# A nanobody against thiamine-phosphate synthase

The target was thiamine-phosphate synthase from Eubacteriales.

Target sequence: MNKKLYIVTNRKLVKNKNMIDILKGSILGGADAIILREKDLTYRQLVPIAEKIKKITDSNNIPLIINNNIETALKIDAKGFHTGYQDYMNSNLKLKCTVGVSVHNTLEAINAQKKGADYLLAGHIFKTDCKKGLKGRGISFLKEILNNVSIPVIAIGGITEANIDTVLETNVRGAAVMSLVMASDDPFTTTYNLKKHFKK

Starting nanobody, numbered sequentially along the chain: QVQLVESGGGLVQPGGSLRLSCAASRSLSMLAYMGWYRQAPGKERESVASHYSDGSTNYADSVKGRFTISRDNAKNTVYLQMNSLKPEDTAVYYCTTELEFTGGISWGQGTQVTVSS

The predicted pose of the binder on its target:
């Protein structure tokens, strides 16, 4: 089973390029999915961005996953929808697309699976500068989740080329990165170098 | 997640035919493939036939020319037409699928096919 690399957006981390060009470079470098995560944007602001990205993801035959904004996901007929654990458990989502849920412990993973989640995003695995005072939960946390669910698990949080092999040596379906790609001056090469680790 | 329900198994004489059905709980457009595996007593589970989302098919050498996999998108169902059945085709037949892009694998509970005189 080939493991997958997910790219999570955050336009506010983009430095010297625009986000669309970063995503194009990352997709050409081997990204397997895009999660459009722009938490501060309204439906009207997000739809035009989602439509531009969907043209790129469709032409490259990879999914665009919409984070939280159900109306945008429905409008563009997104292949996936992603949300947080609390929102998921408190919702009555009746979406026909693939649904992913962010989880932070084994109980959340078990409950999200029981409610019908199609995949999980488990994090944070390693330390990240983006979250003050937050320490990574480590590989043992990831392994505990993997041992308690049967649906795919994507690892996220602090993943870099230097540590990704320890993640990929587990039974994860893949890994997700945000700042590593969003803040990159060369998203193609950044993504390409990460994907080389997936082929071993 | 995808639930799979097989039907169509049974007892048949050598040279006979059966058609297996596998109904999926989700649209087939969400699935990377649907396929059939089988497991005879005391043997490992083996691939029999697969139907991929791009329309391509794959068959085990032991069933080529005798078995045909097909799909009905409106019914979210995949079929295995089994002709010229032999005693060595006796097994539990399992339907399996992989959810597109996530890689989540699902299995049906299986249906027994018995070929004997």
């Amino acid at each position: 089973m080939n493991k997958k690399l997910y790219i999570v957006t955050n336009r506010k981390l983009v430095k010297n390029k625009n986000m669309i060009d970063i995503l194009k470079g990352s997709i050409l470098g081997g990204a397997d999915a895009i999660i459009l995560r722009e938490k501060d944007l309204t439906y009207r602001q997000l739809v035009p961005i989602a439509e531009k990205i969907k043209k790129i993801t469709d032409s490259n035959n990879i999914p665009l996953i919409i984070n939280n904004n159900i109306e945008t996901a429905l409008k563009i007929d997104a292949k996936g929808f992603h949300t947080g654990y609390q929102d998921y458990m408190n919702s009555n989502l009746k979406l026909k697309c693939t649904v992913g849920v962010s989880v932070h412990n084994t109980l959340e993973a078990i409950n999200a699976q029981k409610k019908g989640a199609d995949y999980l995003l488990a994090g944070h695995i390693f330390k990240t500068d983006c979250k003050k005072g937050l320490k990574g939960r480590g590989i043992s946390f990831l392994k505990e989740i993997l041992n308690n669910v049967s649906i795919p698990v994507i690892a996220i949080g602090g993943i870099t080329e230097a540590n990704i092999d320890t993640v990929l040596e587990t039974n994860v379906r893949g890994a997700a990165v945000m700042s590593l790609v969003m803040a990159s001056d060369d998203p193609f090469t950044t993504t390409y170098n990460l994907k080389k680790h997936f082929k071993k | 997640q995808v639930q799979l329900v097989e039907s169509g198994g049974g007892l048949v004489q050598p040279g006979g035919s059966l058609r297996l059905s596998c109904a999926a709980s989700r649209s087939l457009s969400m699935l990377a493939y649907m396929g059939w595996y089988r497991q005879a007593p005391g043997k490992e589970r083996e691939s029999v036939a697969s139907h991929y989302s791009d329309g391509s098919t794959n068959y085990a050498d032991s069933v080529k020319g005798r078995f045909t996999i097909s799909r009905d998108n409106a019914k979210n169902t995949v079929y295995l037409q089994m002709n010229s059945l032999k005693p060595e085709d006796t097994a539990v037949y399992y339907c399996t699928t992989e959810l597109e892009f996530t890689g989540g694998i699902s299995w049906g509970q299986g249906t027994q096919v018995t070929v004997s005189s």

All structures and binding effects here are model predictions, and experiments might show something different.

## CDR1 and the middle of CDR3

The first mutant changed R to Q at position 26, in the nanobody's CDR1, and was predicted to be strongly deleterious. R26 had formed a salt bridge with target D118 and a hydrogen bond to the backbone of target C97. Glutamine can donate hydrogen bonds too, but it is shorter and uncharged, and the mutant could not be placed reliably on the target. Arginine's reach and charge probably tied these two target loops to the binder.

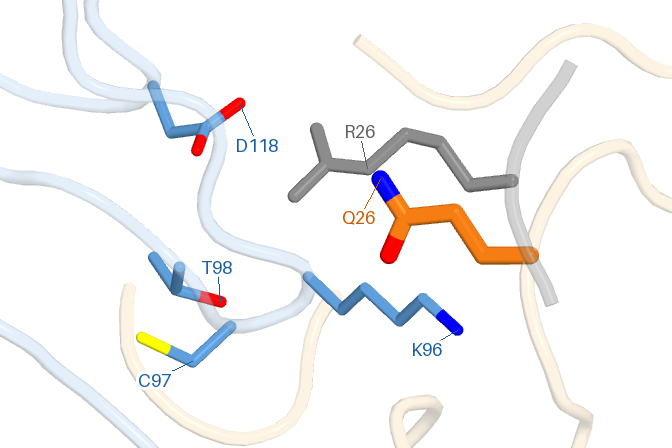
R to Q at position 26 near target K96, C97, T98 and D118, with the old side chain in gray, the new one in orange and target residues in blue. These views use one predicted model apiece and draw its polar contacts as dashes; the description keeps to bonds found in a majority of the models.

With T to G at position 102, in CDR3, the design came out far behind in the prediction. T102 had rested against target Y119, on a strand, while its backbone hydrogen-bonded to target R173. The glycine mutant had no dependable binding mode. Removing the side chain may have both emptied the space beside Y119 and loosened the loop.

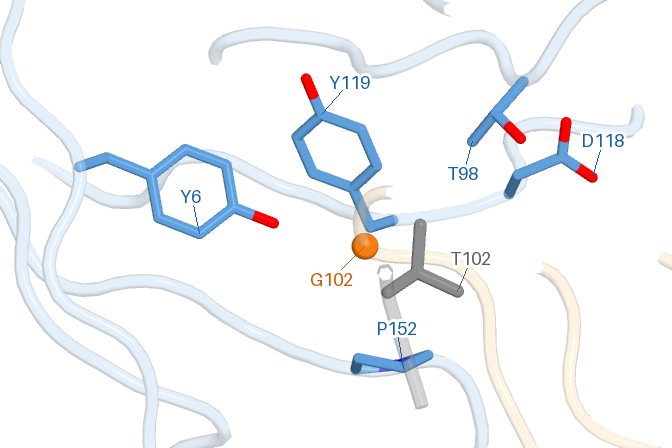
T to G at position 102, with target Y6, T98, D118, Y119 and P152.

Back in CDR1, L to F at position 31 left the nanobody much less likely to bind, by the model. L31 had made no lasting contact with the target, yet with phenylalanine the position of the whole binder became uncertain. The contacts did not explain this, though the larger ring might have disturbed the shape of the loop.

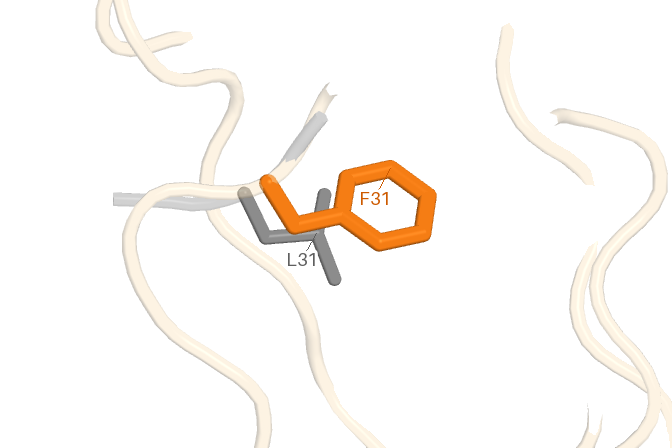
L to F at position 31, with no target residue near enough to draw.

Next door, A to S at position 32 was predicted to be beneficial, and this mutant became the template. Neither alanine nor serine touched the target consistently, so any effect was presumably indirect. The added hydroxyl may have helped settle the nanobody's own loops.

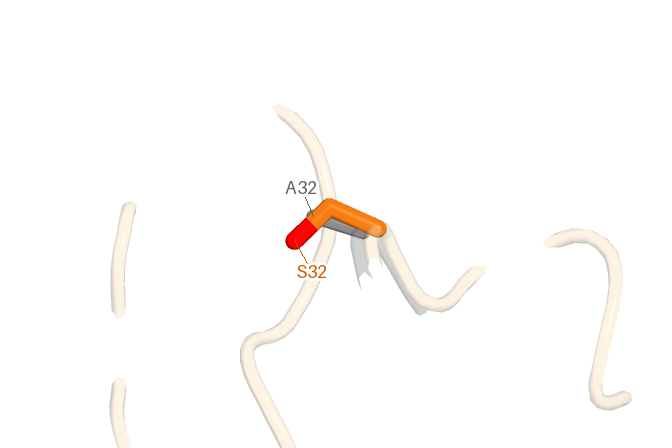
A to S at position 32, with no target residue near enough to draw.

## CDR3 beside the target's R173 and Y119

The modelled interface deteriorated sharply with E to R at position 98, near the base of CDR3. In the S32 template, binder E98 had formed a salt bridge with target R173. Arginine could not keep that pairing and would have brought like charges together, which may be why no convincing complex emerged.

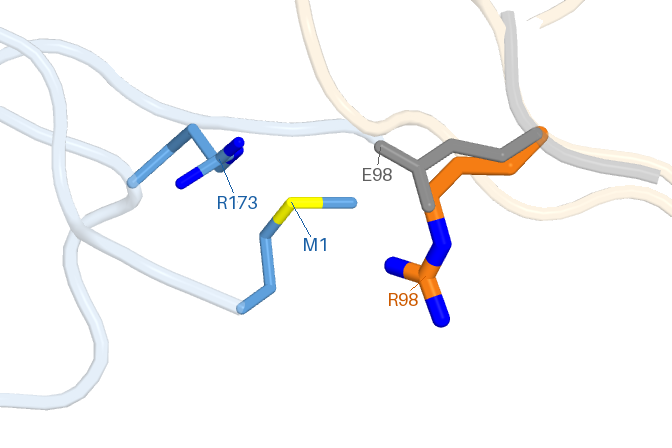
E to R at position 98, with target M1 and R173.

Changing T to L at position 102 was predicted to be highly deleterious. Threonine's contact with target Y119 and its backbone bond to target R173 gave way to an uncertain placement of the binder. Leucine offers more hydrophobic surface, but it is longer and constrains the backbone less than a β-branched threonine. Taken with the glycine result, this suggested a need for a compact side chain.

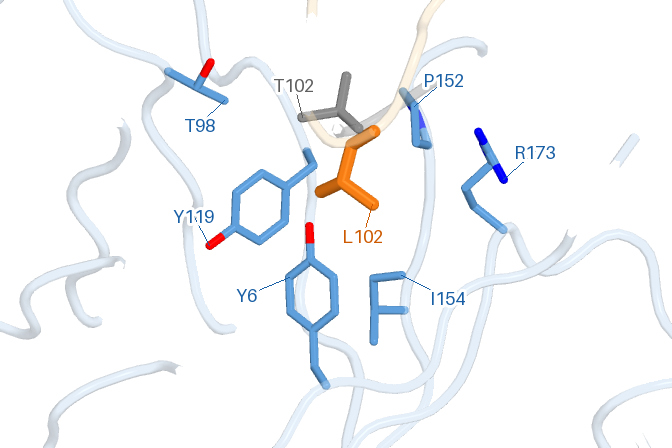
T to L at position 102, with target Y6, T98, Y119, P152 and R173.

The mutant with T to P at position 102 came out far ahead in the prediction and became the template, with S32 retained. Proline kept the contact with target Y119 and the backbone bond to target R173, and also nestled against target T98 and D118. Its neighbour, binder F101, gained a contact with target Y6 and a backbone hydrogen bond to target T98, while binder E100 lost a salt bridge with target K79. Proline's ring is compact and restricts backbone rotation, so it plausibly held the loop in a shape that seated F101 against the target's strands.

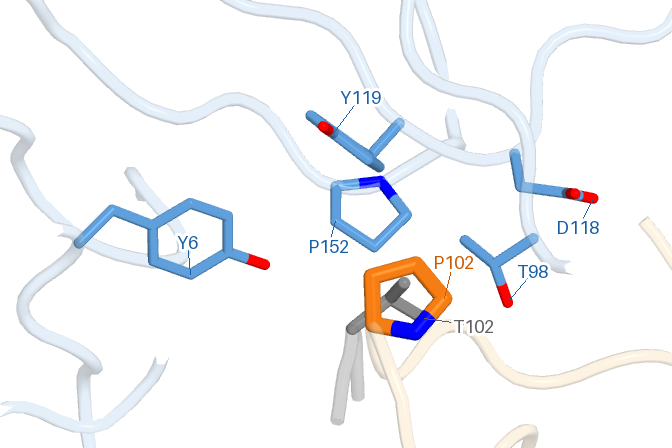
T to P at position 102, with target Y6, T98, D118, Y119 and P152.

## Contacts around the target's D118 and R173

On the proline template, R to S at position 26 made binding far less likely, by the model. Here R26 had hydrogen-bonded to the backbones of both target K96 and C97, besides pairing with target D118. Serine is too short to span these groups and has no charge, and the mutant found no well-defined position. As with glutamine, polarity alone did not seem to be enough.

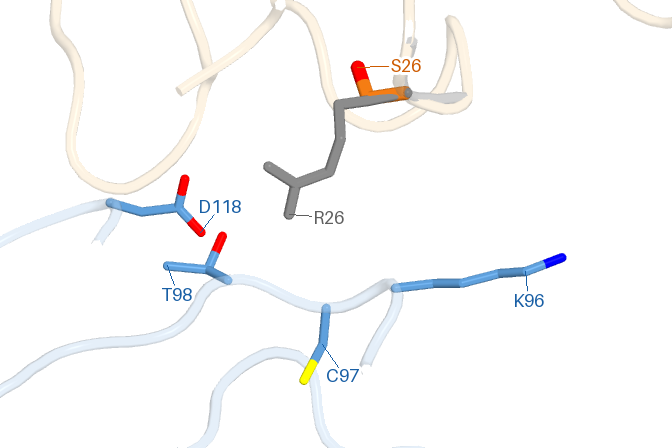
R to S at position 26, laid onto the template's pose, with target K96, C97, T98 and D118.

E to T at position 98 put the design well behind the template in the prediction, by a large margin. Binder E98 no longer held a steady salt bridge in this template, and the threonine made no persistent target contact either, so direct contacts did not account for the result. Since both replacements removed a negative charge, glutamate may have offered a general attraction to this basic part of the target, or supported the shape of CDR3.

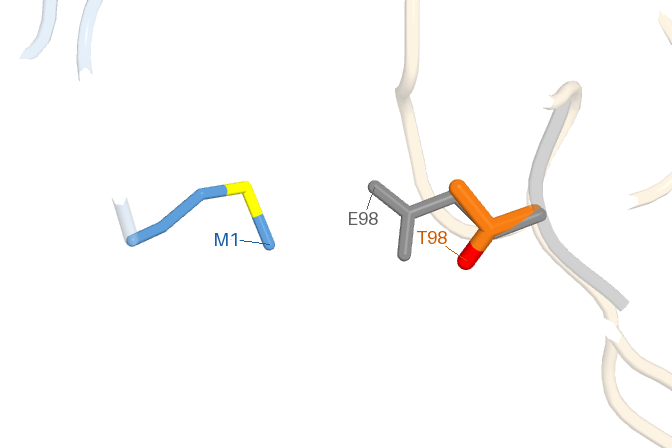
E to T at position 98, with target M1.

The modelled interface deteriorated with P to S at position 102. Serine preserved the contact with target Y119 and the backbone bond to target R173, but not proline's contacts with target T98 and D118. Binder F101 also lost its contact with target Y6 and its backbone bond to target T98, while binder M30 picked up a contact with target K96. This undid the contacts gained with proline, supporting the idea that a small side chain could fit here but the rigid ring organised the loop better.

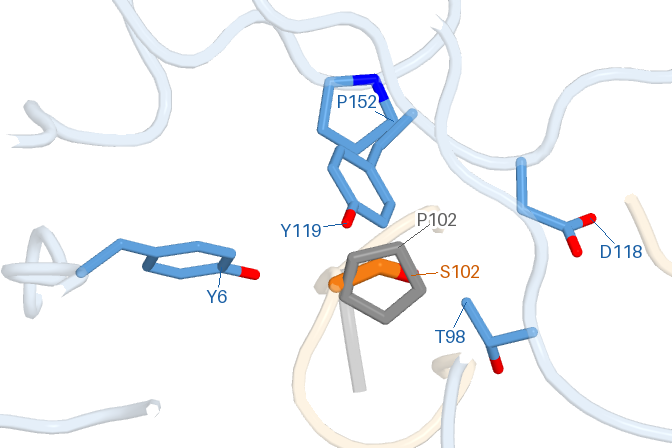
P to S at position 102, with target Y6, T98, D118, Y119 and P152.

## The flanks of the CDR3 tip, and CDR1

A change of G to I at position 103 was predicted to be severely deleterious. G103 had only grazed target P152 and R173, and with isoleucine the binder could not be positioned with any certainty. There may have been no room for a side chain, or the turn may have needed backbone angles that only glycine adopts easily.

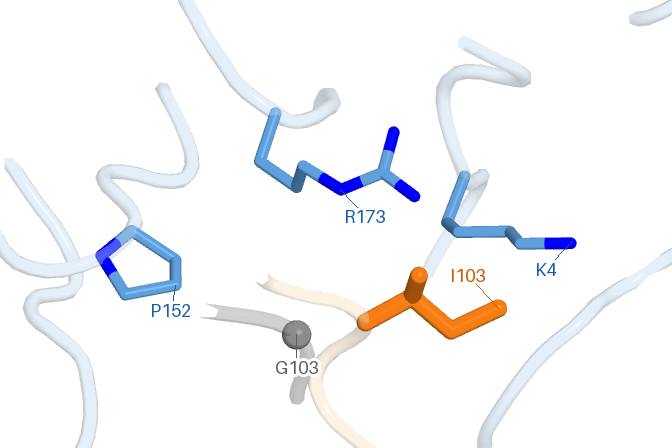
G to I at position 103, with target K4, P152 and R173.

With L to Y at position 99, the nanobody was much less likely to bind, by the model. L99 had lain against target D118, whereas tyrosine found no steady partner. Binder Q1 lost its hydrogen bond to the backbone of target A117, binder M30 lost contact with target C97, and binder F101 lost its backbone bond to target T98. In exchange, F101 met target G80, and binder E100 formed a salt bridge with target K4 and a backbone bond to target R173. The bulkier ring appeared to have shifted the binder, and the new contacts did not compensate.

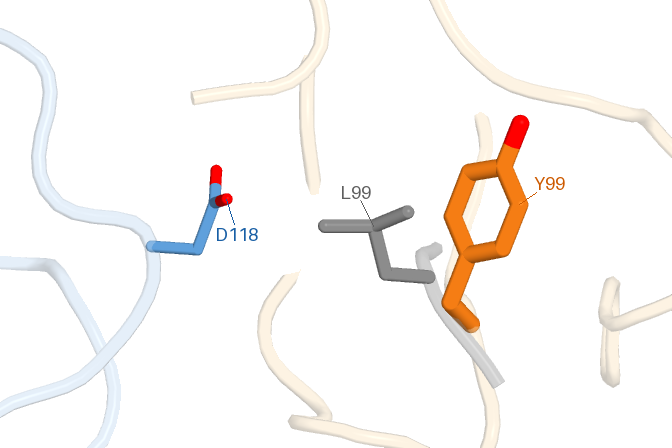
L to Y at position 99, with target D118.

G to N at position 104 came out behind in the prediction. Glycine had just brushed target P152, and asparagine made fuller contact with it, while binder M30 gained a contact with target K96. The added contacts did not explain the setback. Possibly a polar amide was a poor partner for the nonpolar proline ring, or the loop needed glycine's freedom.

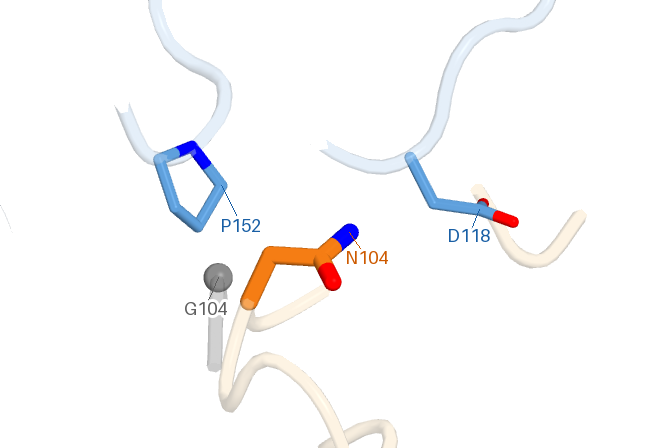
G to N at position 104, with target D118 and P152.

In CDR1, M to Y at position 30 was predicted to be deleterious. Methionine had leaned on target C97, but tyrosine gave that up and only skimmed target K96. A flexible, slender side chain probably followed this target loop better than a stiff aromatic ring could.

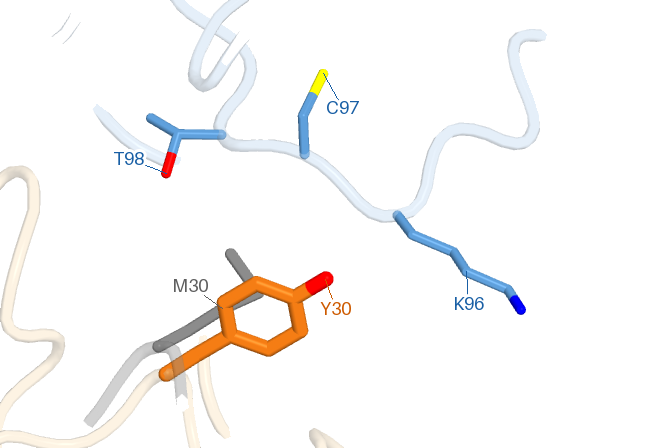
M to Y at position 30, with target K96, C97 and T98.

The modelled interface deteriorated greatly with G to D at position 103. Glycine's light contact with target P152 and R173 was replaced by an unresolved binding mode, even though aspartate could in principle pair with an arginine. That both an acidic and a hydrophobic residue fared so poorly pointed to space or backbone geometry as the constraint.

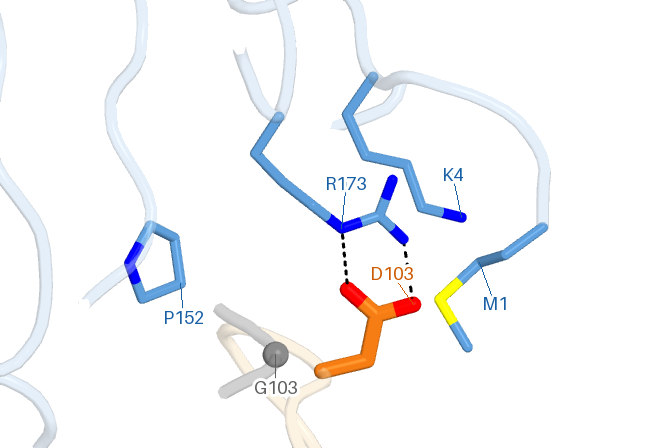
G to D at position 103, with target M1, K4, P152 and R173.

## The interface as a whole

The best design overall carried two changes, A to S at position 32 and T to P at position 102. It came out far ahead of the starting nanobody in the prediction, although its modelled interface was only moderately certain.

Final sequence: QVQLVESGGGLVQPGGSLRLSCAASRSLSMLSYMGWYRQAPGKERESVASHYSDGSTNYADSVKGRFTISRDNAKNTVYLQMNSLKPEDTAVYYCTTELEFPGGISWGQGTQVTVSS

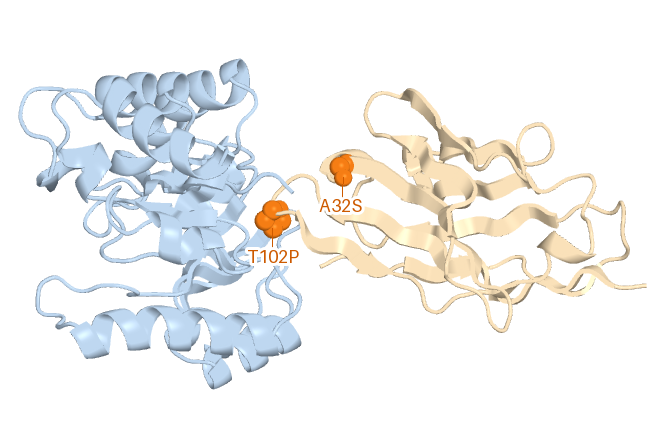
The final complex, with the target in pale blue, the nanobody in pale orange and the changed side chains as orange spheres.

The predictions favored a binder that gathered around target D118 and the neighbouring strands. Binder R26 supplied a long, positive side chain to pair with D118 and reach the backbone of target K96 and C97. Binder F101 laid an aromatic ring against target Y6, P63, I65, K79 and T98, and binder Q1 bonded to the backbone of target Q113 and A117 and also to D118, though neither position was varied. At position 102, compact, rigid proline was preferred against target T98, D118 and Y119. Methionine at 30 and leucine at 99 gave flexible nonpolar support, and serine at 32 and glutamate at 98 were favored without steady target contacts.

The changes to avoid, by the model, were shorter neutral residues at binder position 26, aromatic rings at 30, 31 or 99, loss of the acid at 98, and glycine, leucine or serine in place of proline at 102. Positions 103 and 104 did best left as glycine.